# Antibody substitutions at a helical surface of FliJ

The antibody Fv examined here covered a largely helical surface of the flagellar export protein FliJ from Paracoccaceae. On that surface, exposed leucines lay near a helix bearing valine, aromatic and arginine side chains, with a loop at the margin. Every structure and binding outcome described below was a computational prediction, unsupported by any affinity measurement.

Target sequence: MKDRRLRQLLVLTDLIRDRSLENLRRAAAERDLTRALIAGLEAPPASDLPALAAAQVALSYQRWADERRRELNMQLARQMVSVAQRQAEARLAFGRAEVLHRLATPGRR

Starting antibody: VH: QITLKESGPTLVKPTQTLTLTCTVSGFSLTDNGVNWIRQPPGKALEWLGVISIVGEKSYNAAFMSRLTITKDNSKNQVVLTMNNMDPVDTATYYCARAFGPVELSPLDYWGQGTLVTVSS VL: DIQMTQSPSSLSASVGDRVTITCKASQDIDYNLAWYQQKPGKAPKLLIYDVISRATGVPDRFSGSGYGTDFTFTISSLQPEDIATYFCQQYDSSPATFGQGTKLEIK

In silico complex, binder last:
């Protein structure tokens, strides 16, 4: 294979690999934000209320937070699938780039 | 079905007091707070204040001196009172439901709004 | 008060285009950011809250991203019914504040 054509293939393959890493990073960031939202539900809003009013707010918050947690867990499950898919795509893109780099380097496998 | 509806006068003279009533349905005022927001014609939305599930009020400091929000849980009503109206207060006024029991929150359901015109 | 600055103030796009609107907060608001759609003569409608969560019944083409001070709202494939003004809102600190809006038109 001519050196110029191989260099062009290497550039393209490296770009595809870099794009797959960016896609994975983006999916992981979304998952991590959803995890942070779930964690944030553990602490009810702070308030400067009398004990009875504070108890009423806490009870209402707990009911709302339980429903919100169910929704976020469903979202998290979908995001975990998306991350796994982006991981598989990145592994494939890395494998292809590694093969081409070996072909461009004499004596390498 | 969750609904909110604003009612009250649509024309107010300068210096008069505006009173608007928000009637809610499909949820309890003990489960969600209610906000008041206005939108002057062609301008950005302005948050006026909120009344919490336990009746605690929080007002935008820019309006605090002339603004009162009250509610009646049994009537499903939230009332906005704004004193000393001026032509610059001409706007569409909305009530909106707070997302859950938190005072400062997204607003998941809005009323249709009512245009209040302040002029001589 | 936290100032919310949207870009652009208006934009024109074709059906099927990807549309991106940005919102910048004058201080860190963590994830306390929502997006609204407002059609002429109508009340705002909540689309996205907590940066990434779609409100009930909101189509998949609407999405959000960001954290802290820089936030992005995206329509992946513009539809004719998406003609509206879009606003961001922060609910991190009182008073709640809104962006000035982005008017979206179809070419």
């Amino acid at each position: 294979m001519k050196d110029r054509r191989l260099r062009q293939l290497l550039v393209l393959t490296d770009l595809i690999r870099d794009r797959s890493l960016e896609n994975l990073r983006r999916a992981a960031a979304e998952r991590d934000l959803t995890r942070a939202l779930i964690a944030g539900l553990e602490a009810p809003p702070a308030s400067d209320l009398p004990a009875l009013a504070a108890a009423q707010v806490a009870l209402s918050y707990q009911r709302w937070a339980d429903e919100r947690r169910r929704e976020l867990n469903m979202q998290l499950a979908r995001q975990m699938v998306s991350v796994a898919q982006r991981q598989a795509e990145a592994r494939l893109a890395f494998g292809r780039a590694e093969v081409l780099h070996r072909l461009a380097t004499p004596g390498r496998r | 079905q969750i609904t909110l509806k604003e009612s009250g006068p649509t024309l107010v003279k300068p210096t008069q007091t505006l009173t608007l009533t928000c009637t809610v349905s499909g949820f309890s005022l003990t489960d969600n707070g209610v906000n008041w927001i206005r939108q002057p014609p062609g301008k950005a939305l302005e948050w006026l204040g909120v009344i919490s599930i336990v009746g605690e009020k929080s007002y935008n400091a820019a309006f605090m001196s002339r603004l009162t929000i009250t509610k009646d849980n049994s009537k499903n009503q939230v009332v906005l009172t704004m004193n000393n109206m001026d032509p610059v207060d001409t706007a569409t006024y909305y009530c909106a439901r707070a997302f859950g029991p938190v005072e400062l929150s997204p607003l998941d359901y809005w009323g249709q709004g009512t245009l209040v015109t302040v002029s001589s | 008060d936290i100032q919310m600055t949207q870009s652009p103030s208006s934009l024109s796009a074709s059906v099927g285009d990807r549309v991106t609107i940005t919102c910048k907060a004058s201080q860190d608001i963590d994830y306390n950011l929502a997006w609204y759609q407002q059609k002429p003569g109508k009340a705002p409608k909540l689309l996205i809250y907590d940066v990434i969560s779609r409100a009930t019944g909101v189509p998949d083409r609407f999405s959000g991203s960001g954290y802290g001070t820089d936030f992005t709202f995206t329509i992946s494939s513009l539809q004719p019914e998406d003609i509206a003004t879009y606003f961001c809102q922060q609910y991190d600190s009182s008073p709640a504040t809104f962006g000035q809006g982005t008017k979206l038109e179809i070419k």

Residues were numbered sequentially along each chain, without an antibody numbering scheme. In the starting model, the heavy chain covered the target from Pro45 to Arg68, while the light chain met target Leu33, Leu37 and Arg68. Each variant was compared with the parent sequence, meaning the best design found up to that point.

## The edge of the third heavy-chain loop

The first variant changed heavy-chain Glu103 to Val, at a CDR-H3 position that had no lasting contact with the target. Computed binding went up, and the substitution entered the parent sequence. The valine made no steady contact either, although light-chain Ile52 now reached target Glu30. Removing a charge or adding a β-branched residue may have altered how the loop settled, but the contacts offered no direct explanation.

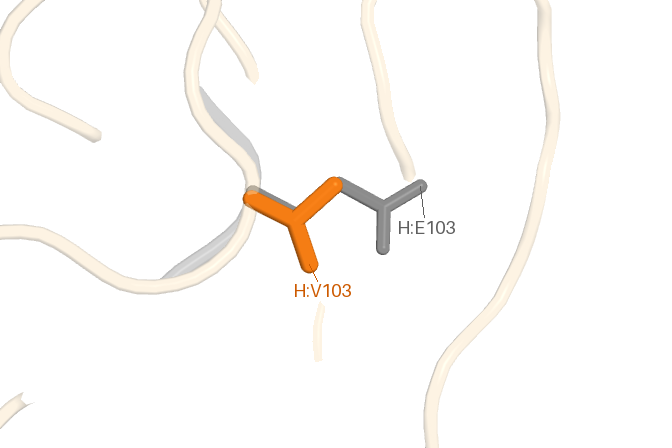
Heavy-chain Glu103 to Val, with the old side chain in gray and the new one in orange; target residues, blue in these close-ups, were too distant to be drawn here. Only one of the repeated predictions is pictured each time, with dashes for its possible hydrogen bonds; the text follows the consensus of the predictions, so the two can differ.

## The target's leucine patch and the second heavy-chain loop

Light-chain Tyr31, in CDR-L1, rested against target Leu33 and Leu37. Changing Tyr31 to Leu sent computed binding sharply down. The leucine kept only the contact with target Leu37. Elsewhere, light-chain Val51 lost target Leu33, light-chain Ile52 lost target Glu30, and heavy-chain Phe99 lost target Arg68. The broad aromatic ring had probably spanned both leucines and steadied the surrounding interface in a way that a smaller aliphatic side chain could not.

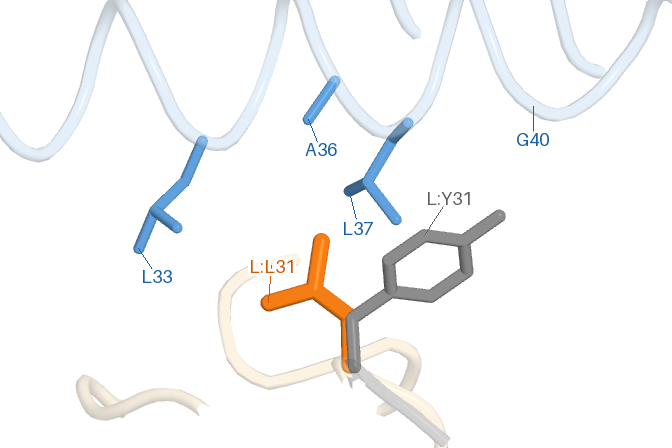
Light-chain Tyr31 to Leu, beside target Leu33, Ala36, Leu37 and Gly40.

In CDR-L2, the substitution of light-chain Ile52 to Tyr replaced a side chain that lay against target Glu30, Leu33 and Thr34. The result was a large drop in computed binding. Of those partners, the tyrosine touched only Leu33, which suggested that a long, flat ring followed this turn of the helix less closely than the compact isoleucine.

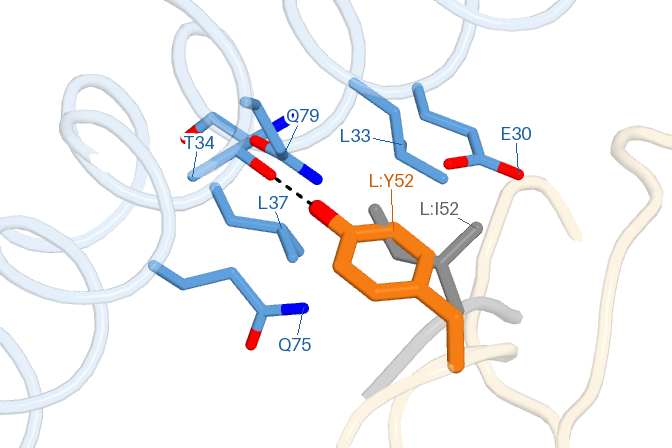
Light-chain Ile52 to Tyr, with target Glu30, Leu33, Thr34 and Leu37 among the residues drawn.

The next variant combined heavy-chain Glu56 to Asp, in CDR-H2, with light-chain Val51 to Tyr, in CDR-L2. The glutamate had only grazed target Leu49, whereas the valine sat against target Leu33. Computed binding went far down. The complex could not be modelled reliably, so no new contacts could be assigned. Crowding by the tyrosine and the shorter reach of the aspartate were both possible causes, and their effects could not be separated.

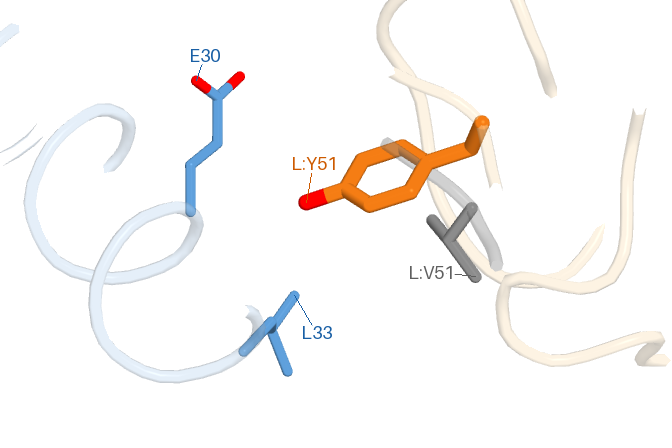
Light-chain Val51 to Tyr, near target Glu30 and Leu33.

Another pair, heavy-chain Ile53 to Tyr and light-chain Ile52 to His, altered both chains. The first isoleucine had touched target Val57, and the second target Glu30, Leu33 and Thr34. Here too computed binding fell steeply, and the antibody's placement was left uncertain. Exchanging branched hydrocarbons for more polar rings may have spoiled the fit at either site or at both.

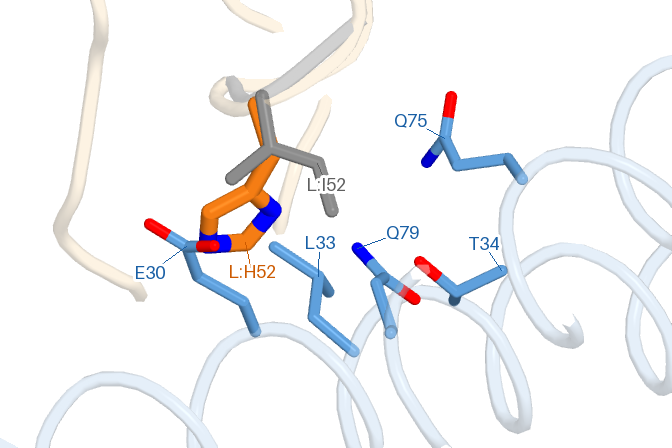
Light-chain Ile52 to His, with the variant superimposed on the parent's pose near target Glu30, Leu33 and Thr34.

Light-chain Val51 to Asn changed a single residue in contact with target Leu33. Computed binding went down. The asparagine merely brushed that leucine. Because it was close to valine in size, the likely problem was its polar amide, a poor partner for a hydrocarbon surface.

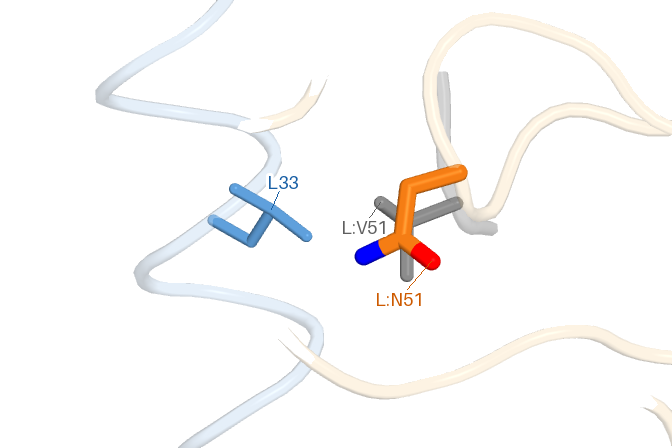
Light-chain Val51 to Asn, next to target Leu33.

## Around target Trp64 and Arg68

Heavy-chain Phe99 to Ser removed a CDR-H3 ring that had leaned on target Trp64 and Arg68. Computed binding rose, and the serine was carried forward alongside heavy-chain Val103. It made only glancing contact with target Trp64, while light-chain Ile52 gained target Leu37 and lost target Glu30. The smaller residue may have let the two chains seat more comfortably, although the local contacts alone did not account for the gain.

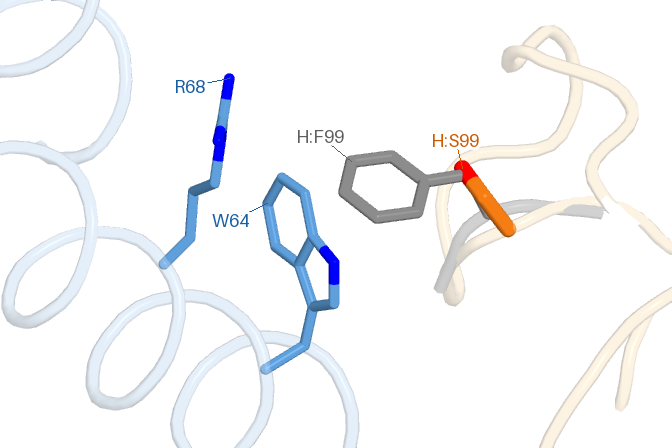
Heavy-chain Phe99 to Ser, with target Trp64 and Arg68.

Light-chain Ser53, in CDR-L2, formed a hydrogen bond with target Arg68. With the substitution of Ser53 to Leu, computed binding declined. The leucine could not make that bond and lay against target Leu72 instead. Its branched, nonpolar side chain may have fitted awkwardly beside the arginine, but this variant alone could not distinguish such an effect from the loss of the hydroxyl.

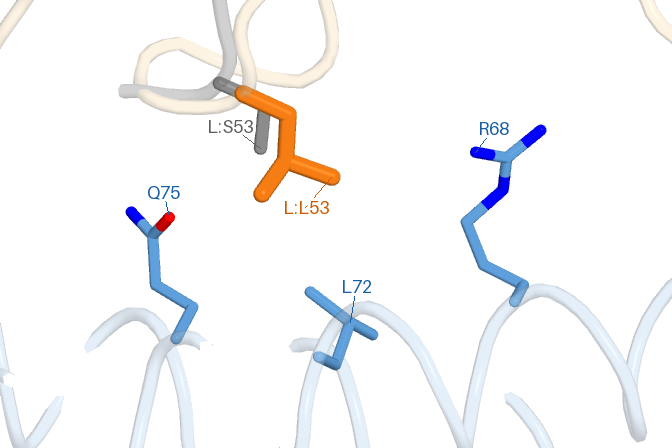
Light-chain Ser53 to Leu, among target Arg68, Leu72 and Gln75.

## The target loop and the adjoining helix

Heavy-chain Glu56 to Gly removed a side chain that, in the current parent sequence, rested on Leu49 in the target loop. This brought computed binding down. The glycine had no persistent contact with the target. The methylene groups of the glutamate had probably supplied useful nonpolar contact, and glycine may also have made CDR-H2 more flexible.

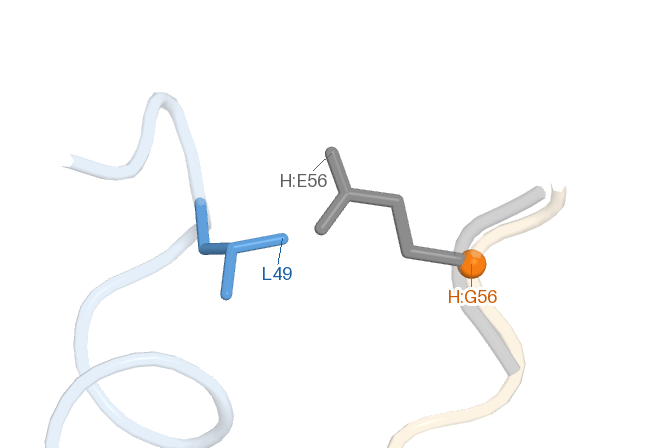
Heavy-chain Glu56 to Gly, beside target Leu49.

Heavy-chain Pro101, in CDR-H3, nestled against target Ser60, Tyr61 and Trp64. Changing Pro101 to Leu lowered computed binding. The antibody adopted a different pose, in which the leucine found no steady partner. Proline's ring had likely both fitted this aromatic stretch of helix and held the loop in a suitable shape.

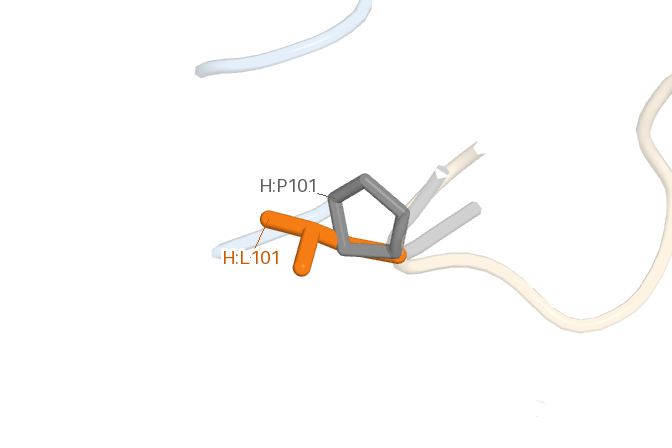
Heavy-chain Pro101 to Leu, with the parent antibody superimposed on the variant's pose and no target residue near enough to draw.

Heavy-chain Gly100 to Arg was then paired with light-chain Asp92 to Lys, in CDR-L3. The glycine had scarcely reached target Trp64, and the aspartate had no regular target contact. Computed binding went up, and both substitutions joined the parent sequence. The new arginine lay against target Trp64, despite coming close to the like charge of target Arg68. The lysine made no steady contact, and light-chain Ile52 lost target Leu37. An arginine can engage an indole ring through both its aliphatic stem and its cationic head, which may have helped, but the gain could not be assigned to either substitution alone.

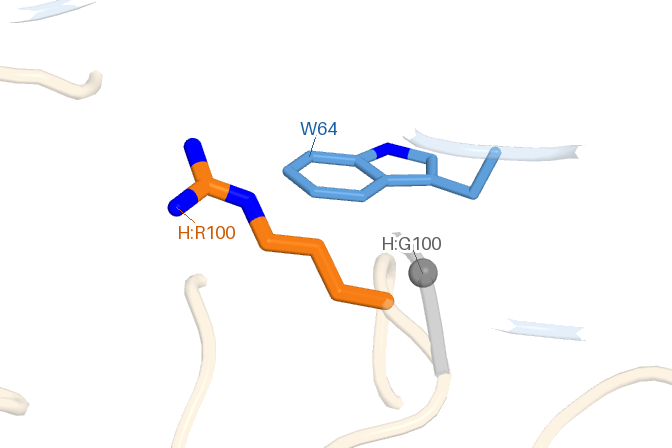
Heavy-chain Gly100 to Arg, with target Trp64.

## The second light-chain loop and the neighbouring heavy-chain contact

Light-chain Ser53 to Thr added a methyl group to the residue that was hydrogen-bonded to target Arg68. Computed binding was essentially unchanged, and the parent sequence kept its serine. The threonine preserved the bond and also pressed against the arginine, while light-chain Tyr49 lost its own hydrogen bond to that residue. These small differences may have offset one another.

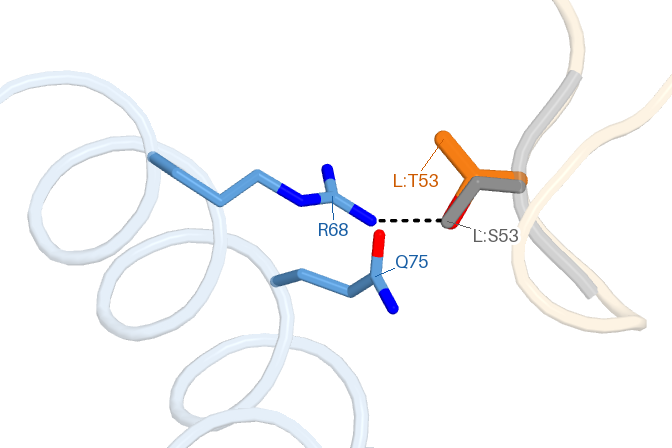
Light-chain Ser53 to Thr, near target Arg68 and Gln75.

Heavy-chain Arg100 to Ile replaced the side chain lying on target Trp64 and near the positive charge of target Arg68. Computed binding fell. The isoleucine still touched the tryptophan and removed the pairing of like charges, but heavy-chain Val54 lost contact with target Gln56. Arginine's reach, or a cation–π interaction, seemed to outweigh any repulsion. The comparison favoured arginine over isoleucine without settling its share of the earlier gain.

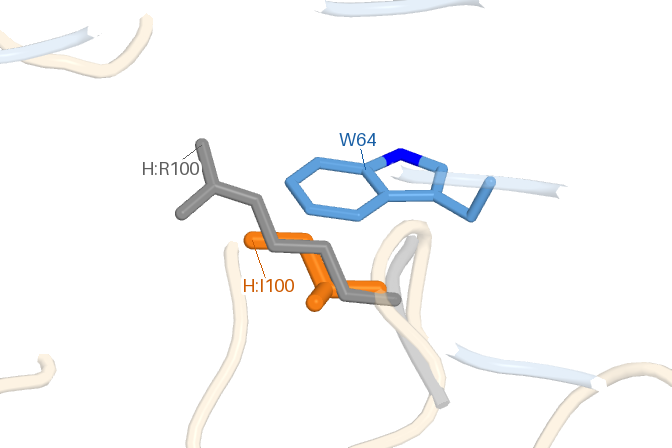
Heavy-chain Arg100 to Ile, beside target Trp64.

Light-chain Ile52 to Gln and light-chain Ser53 to Phe were introduced together, replacing a nonpolar contact with target Leu33 and a hydrogen bond to target Arg68, respectively. Computed binding held about level, and the pair was not retained. The glutamine touched target Glu30 and Leu33 and formed hydrogen bonds to the Glu30 backbone and to target Thr34. The phenylalanine met target Leu37, Leu72 and Gln75, while heavy-chain Ile53 lost target Val57. The new interactions may have been balanced by those lost, or one substitution may have masked the cost of the other.

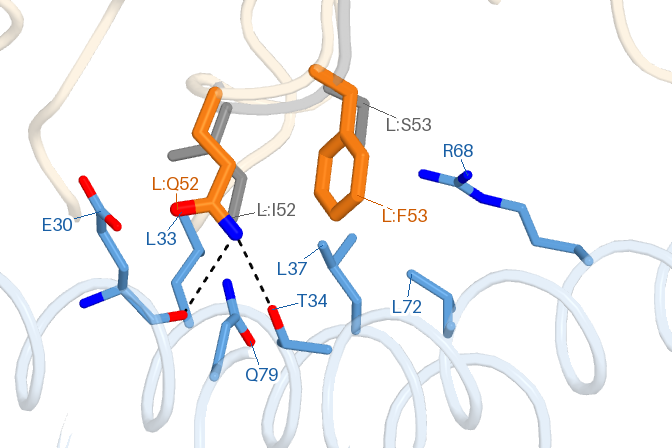
Light-chain Ile52 to Gln and Ser53 to Phe, with target residues including Glu30, Leu33, Thr34, Leu37, Arg68 and Leu72.

Light-chain Ser53 to Gly removed the side chain that bonded to target Arg68. Computed binding hardly moved, and the parent sequence stayed as it was. The glycine made no lasting contact, and light-chain Tyr49 also lost its hydrogen bond to the arginine. These bonds therefore appeared dispensable, so the earlier decline with leucine more likely reflected leucine itself than the missing hydroxyl.

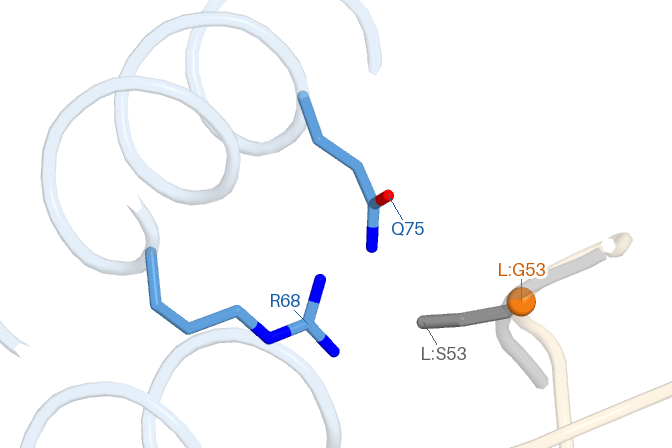
Light-chain Ser53 to Gly, with target Arg68 and Gln75.

Light-chain Val51 to Leu lengthened a side chain that sat against target Leu33. Computed binding went down. The leucine had no stable target contact, and light-chain Tyr31 lost its contact with target Ala36. Taken with the asparagine variant, this suggested that the position depended on valine's compact shape as well as its nonpolar character.

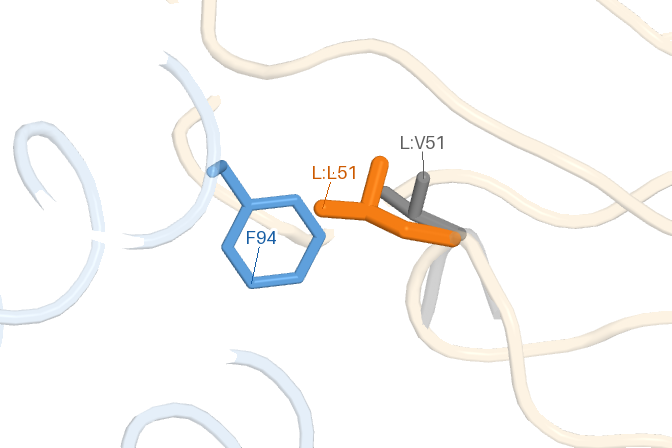
Light-chain Val51 to Leu, with the parent antibody superimposed on the variant's pose and target Phe94 drawn.

## The interface as a whole

The best design carried heavy-chain Phe99 to Ser, Gly100 to Arg and Glu103 to Val, together with light-chain Asp92 to Lys. Its computed binding was far above that of the starting antibody, and its interface was predicted with confidence.

Best design: VH: QITLKESGPTLVKPTQTLTLTCTVSGFSLTDNGVNWIRQPPGKALEWLGVISIVGEKSYNAAFMSRLTITKDNSKNQVVLTMNNMDPVDTATYYCARASRPVVLSPLDYWGQGTLVTVSS VL: DIQMTQSPSSLSASVGDRVTITCKASQDIDYNLAWYQQKPGKAPKLLIYDVISRATGVPDRFSGSGYGTDFTFTISSLQPEDIATYFCQQYKSSPATFGQGTKLEIK

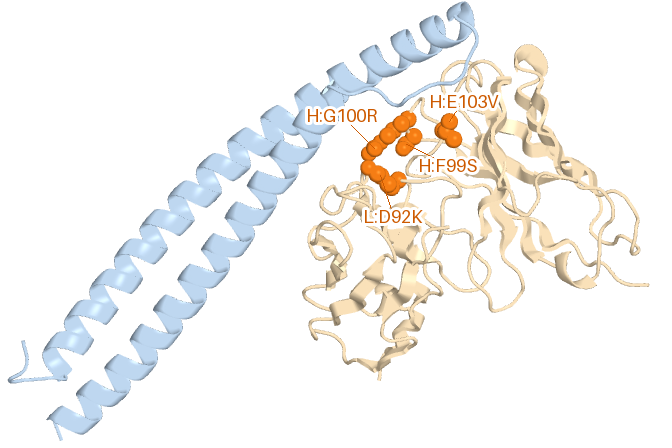
The whole final complex, with the target in pale blue, the antibody in pale orange and the side chains that differ from the start as orange spheres.

Over target Leu33 and Leu37, the predictions favoured an aromatic residue at light-chain position 31, a small nonpolar valine at 51 and isoleucine at 52, where glutamine was tolerated in combination with phenylalanine at 53. Target Arg68 was met by a salt bridge from light-chain Asp50 and by light-chain Tyr49, neither of which was varied. Nearby, light-chain position 53 accepted serine, threonine or glycine about equally.

Along the target helix from Ala53 to Trp64, the predictions favoured heavy-chain Pro101, preceded by a small serine at 99 and a long, cationic arginine at 100, with nonpolar heavy-chain Ile53 and Val54 retained over target Val57. They also preferred heavy-chain Glu56 to glycine beside target Leu49, and valine to glutamate at heavy-chain position 103, outside the direct contacts. The changes to avoid were shrinking light-chain Tyr31, making light-chain Val51 larger or polar, and placing a ring at light-chain position 52 or leucine at 53. In the heavy chain, they were isoleucine at position 100 and leucine in place of the proline at 101.